A tryptophan in a loop near the target's C-terminal end is the most distinctive feature of this site: a broad, flat aromatic side chain beside a surface otherwise built from helices. The target is the oligopeptide transport ATP-binding protein OppF from Vibrio, and the sequence shown may be only one domain of it. OppF is known as an ATPase subunit of a peptide importer.

Target sequence: MGAQEWIDAILSIQRIRNNDQGDALISLLLATPDDVFTDSSFHDQPLALTYFLDAGIRLYQQTLPDSAEQAFAWISFVQAKLQLCVCTPNTSRQVRDWCLIRLTRLTVLLLELCQNQPETGWHQRSRELIEAHVRLMQQFEWKHDQEHTSQNWW

The binder is a small helical protein of 94 residues.

Starting binder sequence: MEVFPKTSRKLRRIERFAALVWYFYKAGKLTADEVIEYLEEAYDAVFNDNDEAYAKLLNRLLDELEDDDDDDFDFFDDDDDDDELLDELFRRLR

The two are predicted to dock like this:
């Protein structure tokens, strides 16, 4: 399935609330073409990323009352794909910044999910989430900028 | 339009604290390991409703970054809202 065909399909599902949107939405989200995340020449990449994020959040909201583990998995899947986009060398600065802001929000969403769970294994996940997100930000936004700033001592 | 659930008050506190910590990381005043430690402590303080621990954590961050000359930053002088303190800090940093 091509990226434009995927956009048309996901739009169609999001307009029709009363269909079997759970199963159809799951199938489309899992089938999202990698070009959505890695092809910076795709004109509608920002639009595709927006629909991808929206679909993931809808699945999270639908799943959360029944399974915190599955809800966590949906947001983790979205995080991994936005991270792929950030890690892609030709991703524009605007798209990279857009992704990083949403990755921060997704991390905070998962931290709240972890805190609401009684089992101590969820607290270990929260520590792993914080560390992973800080390492990502260190890698892509700021380590090289800090080194340049520090090296301009005159 | 974004479809994110509305951010809870606890999440907004953590987001604001994270922005401050991250600002100091970009300035070269914190290592990544220190950022992680600050964020983990803030997470624990906020989600356990431990306002005293949160206030001490914020004071510790400010003291480390302003060379311990801190009469202007005593969190315990008044019943100041930590949101007001964070807003003032971001104004000073801009």
């Amino acid at each position: 399935m091509g990226a434009q065909e995927w956009i048309d399909a996901i739009l169609s599902i999001q307009r029709i609330r009363n269909n079997d949107q759970g199963d159809a939405l799951i199938s489309l989200l899992l089938a999202t073409p990698d070009d959505v995340f890695t092809d910076s020449s795709f004109h509608d990449q920002p639009l595709a990323l927006t629909y991808f994020l929206d679909a993931g959040i809808r699945l999270y909201q639908q799943t959360l009352p029944d399974s915190a583990e599955q809800a966590f998995a949906w947001i983790s899947f979205v995080q991994a794909k936005l991270q792929l986009c950030v890690c892609t060398p030709n991703t524009s600065r605007q798209v990279r910044d857009w992704c990083l802001i949403r990755l921060t929000r997704l991390t905070v969403l998962l931290l709240e999910l972890c805190q609401n769970q009684p089992e101590t294994g969820w607290h270990q996940r929260s520590r792993e989430l914080i560390e992973a997100h800080v390492r990502l930000m260190q890698q892509f936004e700021w380590k090289h900028d800090q080194e340049h700033t520090s090296q301009n001592w005159w | 339009m974004e479809v994110f659930p509305k951010t809870s008050r606890k999440l907004r506190r953590i987001e604001r604290f994270a922005a401050l910590v991250w600002y100091f990381y970009k300035a070269g005043k914190l290592t990544a390991d220190e950022v992680i430690e600050y964020l983990e402590e803030a997470y624990d303080a906020v989600f356990n409703d431990n306002d005293e621990a949160y206030a001490k954590l914020l004071n510790r961050l400010l003291d480390e970054l302003e060379d311990d000359d801190d009469d202007d930053f005593d969190f315990f002088d008044d019943d100041d809202d930590d949101d007001e303190l964070l807003d003032e800090l971001f104004r000073r940093l801009r």

All structures and changes in binding described here are computed, not measured, and whether any of these designs really binds is unknown.

The tryptophan is W142. Next to it lie the acidic E141 and the helical residues M137 and Q138. Further along the site come V134, E131, I130 and R127, then a mixed patch of L111, E112, Q115 and S126, and finally V108, the basic pair R102 and R105, and the greasy L53 and I57. The starting binder meets this surface with an N-terminal loop and two helices. In the loop, V3 and F4 cover L53, D54 and I57, while E2 pairs with R102 and R105. Helix 1 places L11 and E15 near V108 and W22 against M137 and W142. Helix 2 lays V35, I36, L39, E40, Y43 and F47 along the middle of the site. This design is the first baseline.

Trial 1 evaluates binding for I36->R, a substitution in helix 2 that is predicted to hurt binding badly. In the baseline, I36 packs against the target's E131 and V134. The arginine variant has no reliably predicted placement, so no new contacts can be read. A likely reason is that a long, charged side chain fits poorly beside V134, even with acidic E131 nearby. The baseline stays.

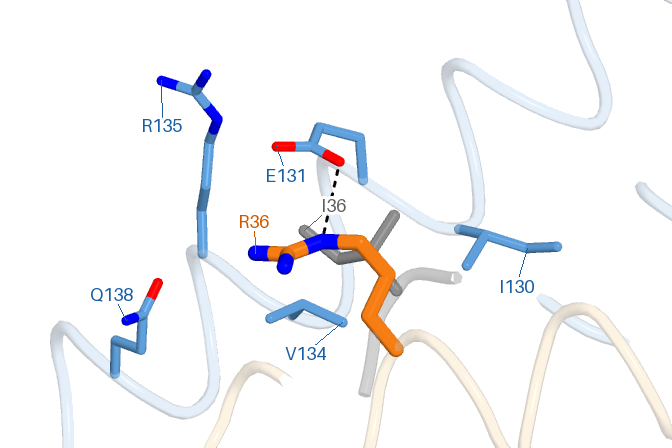
I36->R in close-up, with the old side chain in gray, the new one in orange and target residues I130, E131, V134, R135 and Q138 in blue. The close-ups each come from a single predicted structure, whose polar contacts are dashed; the text counts only contacts that most of the models share.

With P5->G in place in trial 2, the binder is predicted to bind the target far less readily. P5 sits in the N-terminal loop and only grazes the target's I57, Q61 and L109. The glycine variant again lacks a dependable modelled pose. Since so little contact is at stake, the loss may come from the loop itself: proline is rigid and glycine is flexible. The starting design remains the baseline.

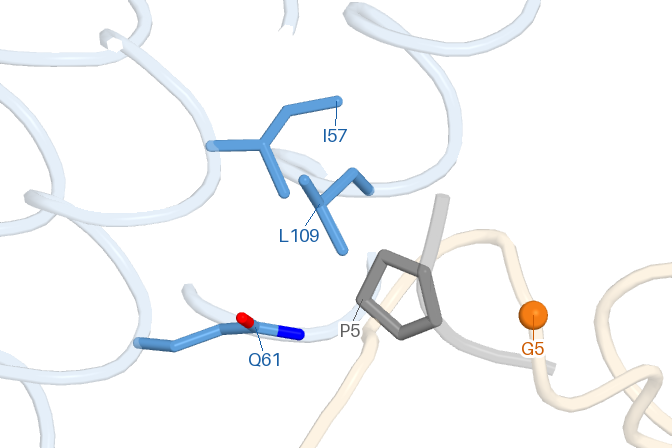
P5->G laid onto the earlier design's pose, with target residues I57, Q61 and L109.

Trial 3 returns to helix 2, and what happens to predicted binding with I36->F is that it goes down sharply. The isoleucine's packing on E131 and V134 is replaced by no trustworthy placement at all. Phenylalanine is as greasy as isoleucine but larger, so size is the probable difficulty here. The baseline does not change.

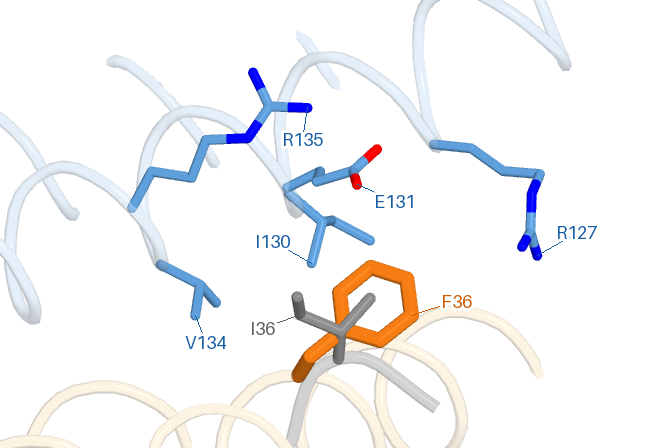
I36->F in close-up, with target residues R127, I130, E131, V134 and R135.

Relative to the baseline, P5->E in trial 4 is predicted to make the binder a much poorer binder of the target. The proline's light touch on I57, Q61 and L109 gives way to a variant with no clear modelled position. Glutamate, like glycine, lacks proline's rigid ring, which may be what this loop needs. The substitution is not kept.

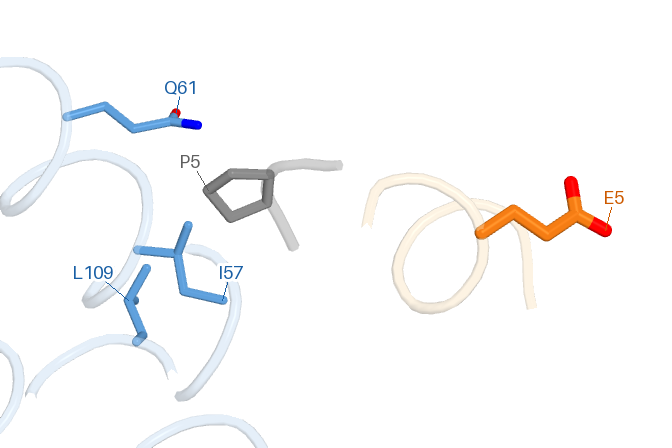
P5->E laid onto the earlier design's pose, with target residues I57, Q61 and L109.

Trial 5 evaluates binding for Y43->R, a helix 2 substitution that is predicted to help binding. The tyrosine packs on L111, S126 and I130 and hydrogen-bonds to Q115 and to the backbone of L111 and Q115. The arginine keeps only the packing on I130 and adds a hydrogen bond to S126, while the binder's F47 now reaches L111. The residue's own contacts shrink, so they do not explain the gain. Y43->R is carried forward as the new baseline.

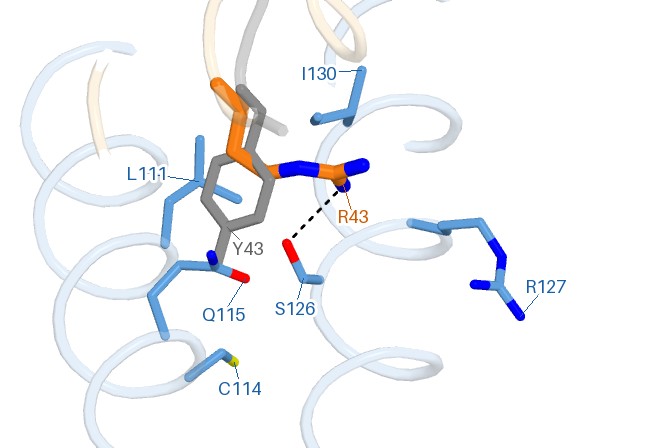
Y43->R in close-up, with target residues L111, C114, Q115, S126, R127 and I130.

With K26->H in trial 6, the binder is predicted to bind the target far less readily. K26, late in helix 1, makes only slight contact with E141, and the histidine does much the same, adding a brush with H148. Elsewhere, W22 gains packing on V134 but loses E141, and E15 loses V108. These shifts are too modest to account for so large a drop. The baseline keeps its lysine.

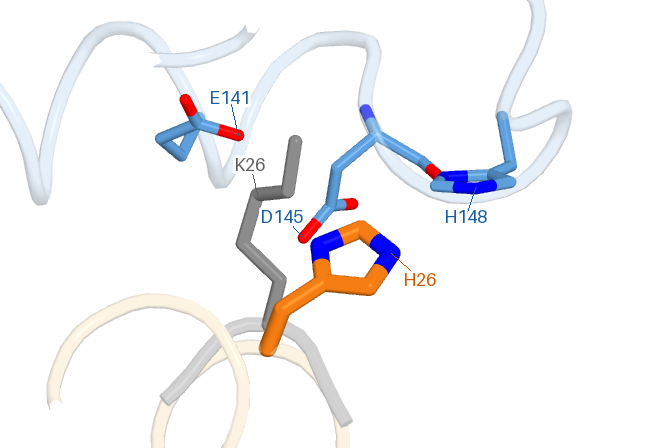
K26->H in close-up, with target residues E141, D145 and H148.

What happens to predicted binding with W22->K, trial 7, is that it goes down sharply. In the baseline, W22 lies in helix 1 against the target's M137, Q138 and E141. The lysine variant has no settled predicted pose. Lysine could in principle attract E141, but it lacks the broad aromatic surface that covers M137, and that is the likelier cause. W22 stays.

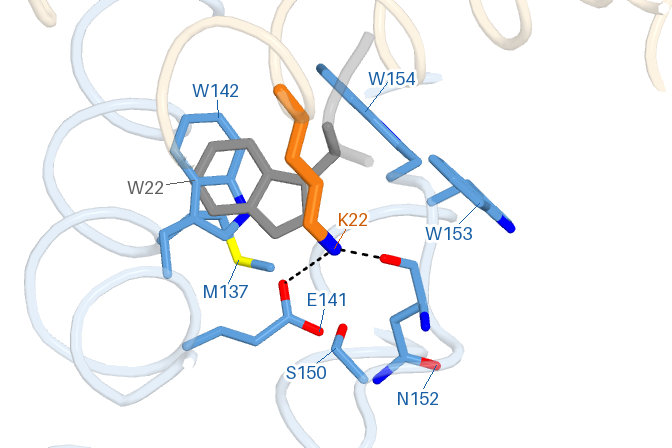
W22->K in close-up, with target residues M137, E141, W142, S150, N152, W153 and W154.

Relative to the baseline, I36->K in trial 8 is predicted to make a much poorer binder of the target. The isoleucine's packing on E131 and V134 is again lost to an uncertain placement. As with arginine, a charged side chain probably suits the greasy side of this spot badly. The baseline is unchanged.

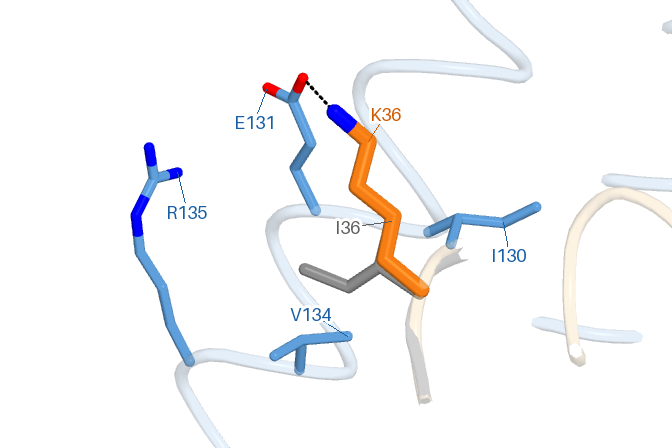
I36->K in close-up, with target residues I130, E131, V134 and R135.

Trial 9 evaluates binding for E40->I, in the middle of helix 2, which is predicted to help binding. The glutamate packs on I130; the isoleucine packs on both I130 and R127. Around it, the binder's E37 forms a salt bridge with R127, S8 hydrogen-bonds to E112 and P5 packs on L109, though I14 lets go of V108. A greasy side chain plausibly suits I130 better than a charged one. E40->I joins Y43->R in the baseline.

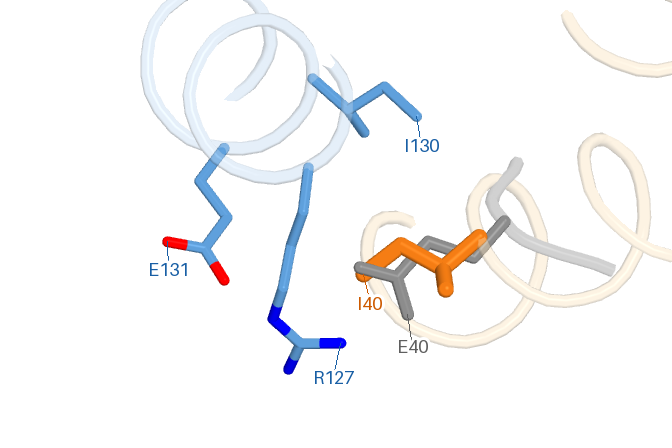
E40->I in close-up, with target residues R127, I130 and E131.

With E15->D in trial 10, the binder is predicted to bind the target less readily. From helix 1, E15 forms a salt bridge with R105 and packs on V108. The aspartate carries the same charge on a shorter side chain; it loses the salt bridge and merely skims V108. P5 also loses its packing on L109. Reach is the probable issue, and the glutamate is retained.

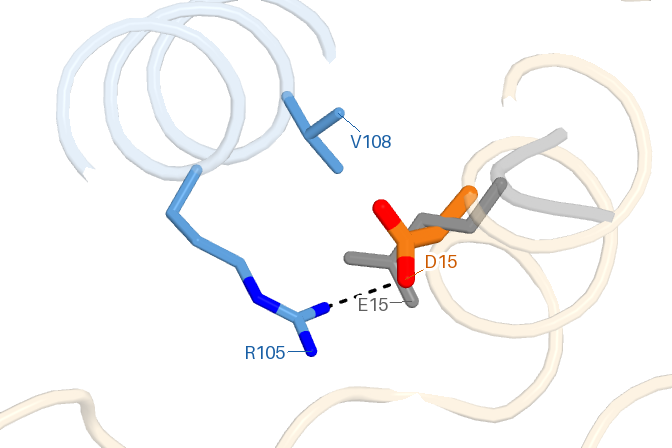
E15->D in close-up, with target residues R105 and V108.

What happens to predicted binding with I40->Y, trial 11, is that it goes down. The tyrosine packs on R127 and I130, just as the isoleucine does. Nearby, R43 gains Q115 and S126 but gives up its hydrogen bond to the backbone of H123. The contacts do not settle why the variant fares worse, though the tyrosine's extra bulk may play a part. I40 remains in the baseline.

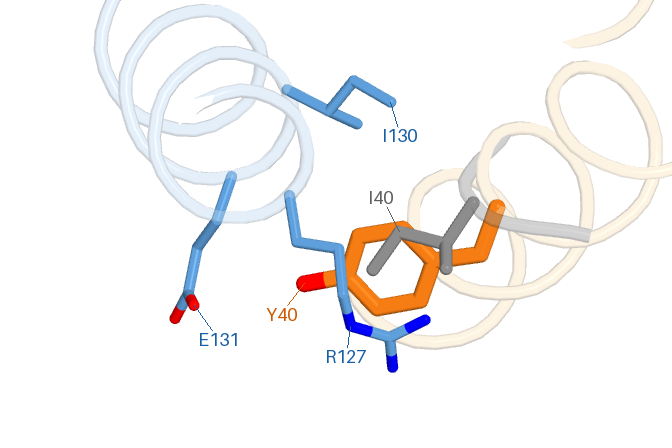
I40->Y in close-up, with target residues R127, I130 and E131.

Relative to the baseline, L39->Y in trial 12 is predicted to make a poorer binder of the target. L39, in helix 2, packs on I130; the tyrosine packs on I130 and V134. At the other end of the site, W22 loses a hydrogen bond to E141. The added packing does not pay off, perhaps because tyrosine brings a polar hydroxyl to a greasy patch. The leucine stays.

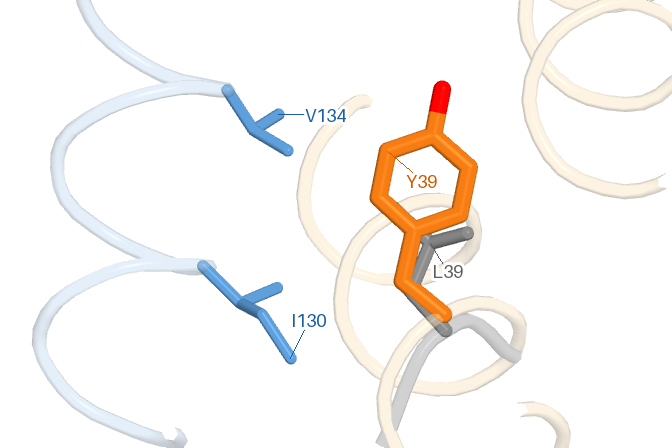
L39->Y in close-up, with target residues I130 and V134.

Trial 13 evaluates binding for W22->L, which is predicted to hurt binding badly. The tryptophan packs on M137 and E141 and hydrogen-bonds to E141. The leucine packs only on W142. Y25 now packs on W142 and K26 pairs with D145, yet neither makes up the difference. Leucine is greasy but smaller and not aromatic, so greasiness alone seems insufficient here. The baseline keeps W22.

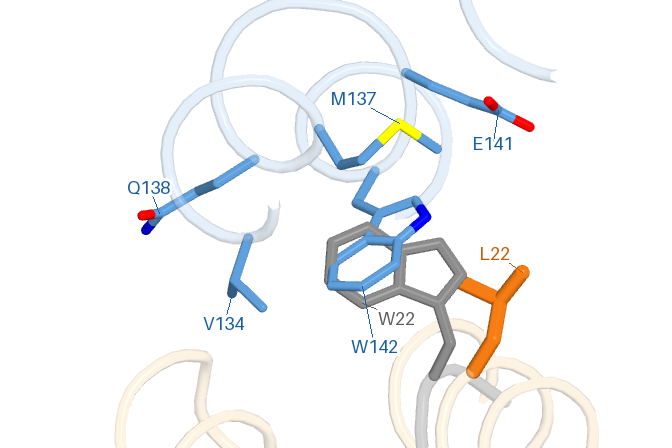
W22->L in close-up, with target residues V134, M137, Q138, E141 and W142.

With L11->K in trial 14, the binder is predicted to bind the target more readily. L11, early in helix 1, packs on V108 and E112. The lysine keeps both contacts, adds L109 and forms a salt bridge with E112. I14 regains V108, while P5 loses L109. The opposite charges of lysine and E112 offer a natural explanation. L11->K enters the baseline beside E40->I and Y43->R.

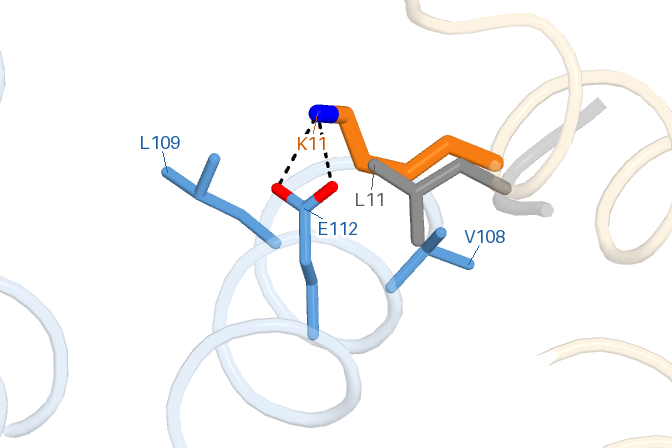
L11->K in close-up, with target residues V108, L109 and E112.

What happens to predicted binding with A32->Q, trial 15, is that it goes down. A32, at the start of helix 2, lightly touches V134, R135 and Q138, and the glutamine touches the same residues no more firmly. The whole modelled pose shifts, however: D33 loses its salt bridge with R135, and Y25 picks up Q138. The larger side chain may push the helix out of place. The alanine is kept.

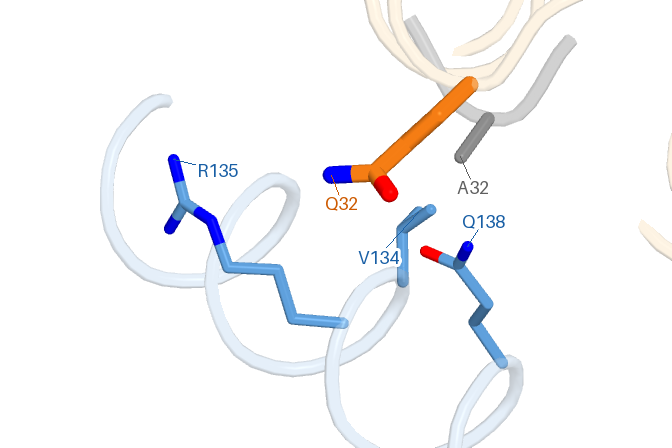
A32->Q in close-up, with target residues V134, R135 and Q138.

Relative to the baseline, K26->H in trial 16 is predicted to make an equivalent binder of the target. The baseline now carries K11 and I40, unlike in trial 6. Here K26 only grazes W142, whereas the histidine packs on E141 and hydrogen-bonds to it. Those new contacts bring no clear gain, and the effect of this substitution evidently depends on the design around it. The lysine stays.

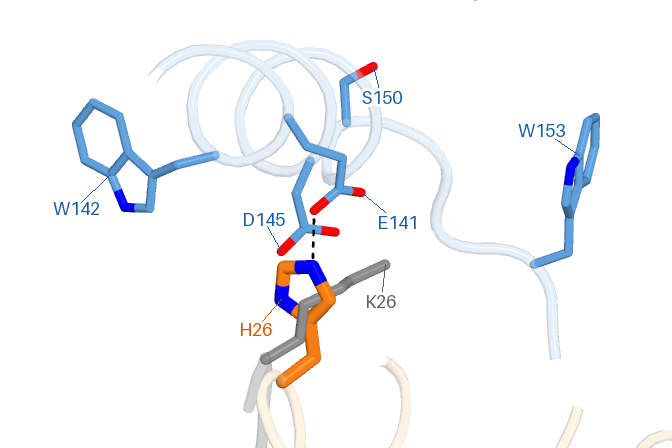
K26->H in close-up, with target residues E141, W142, D145, S150 and W153.

The overall best is therefore the design from trial 14, carrying L11->K, E40->I and Y43->R. It is predicted to bind far better than the start.

Final binder sequence: MEVFPKTSRKKRRIERFAALVWYFYKAGKLTADEVIEYLIEARDAVFNDNDEAYAKLLNRLLDELEDDDDDDFDFFDDDDDDDELLDELFRRLR

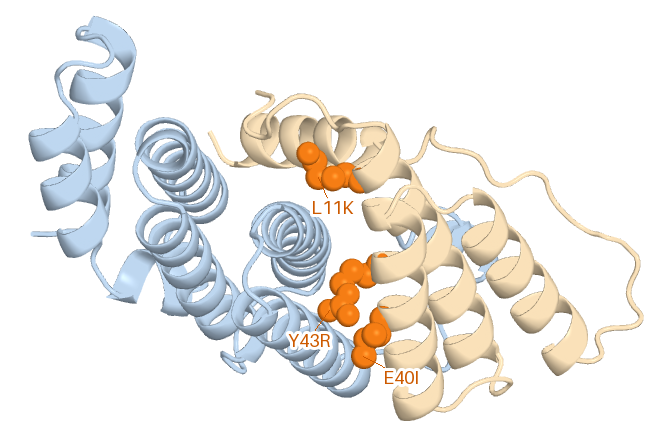
The whole final complex, with the target in pale blue, the binder in pale orange and the side chains that differ from the start as orange spheres.

The predictions favor a binder that matches each part of this surface in kind. Beside M137, Q138 and E141, position 22 needs a tryptophan; neither a charged chain nor a smaller greasy one replaces it. Against E131 and V134, position 36 favors isoleucine, and arginine, lysine and phenylalanine are all to be avoided. Over I130, leucine at 39 and isoleucine at 40 are preferred to tyrosine, and at 40 isoleucine also improves on glutamate. Near S126 and Q115, arginine at 43 is favored over tyrosine, for reasons the contacts leave open.

Charge helps where it has a partner within reach: lysine at 11 for E112, and glutamate rather than aspartate at 15 for R105. Some positions matter despite touching little. Proline at 5 is best left alone, and alanine at 32 is best kept small, so that D33 can hold R135. Position 26 tolerates histidine in one background but not in another, so it supports no firm rule. V3 and F4 cover L53 and I57 in the final model, but no substitution tests them, so their importance is only expected.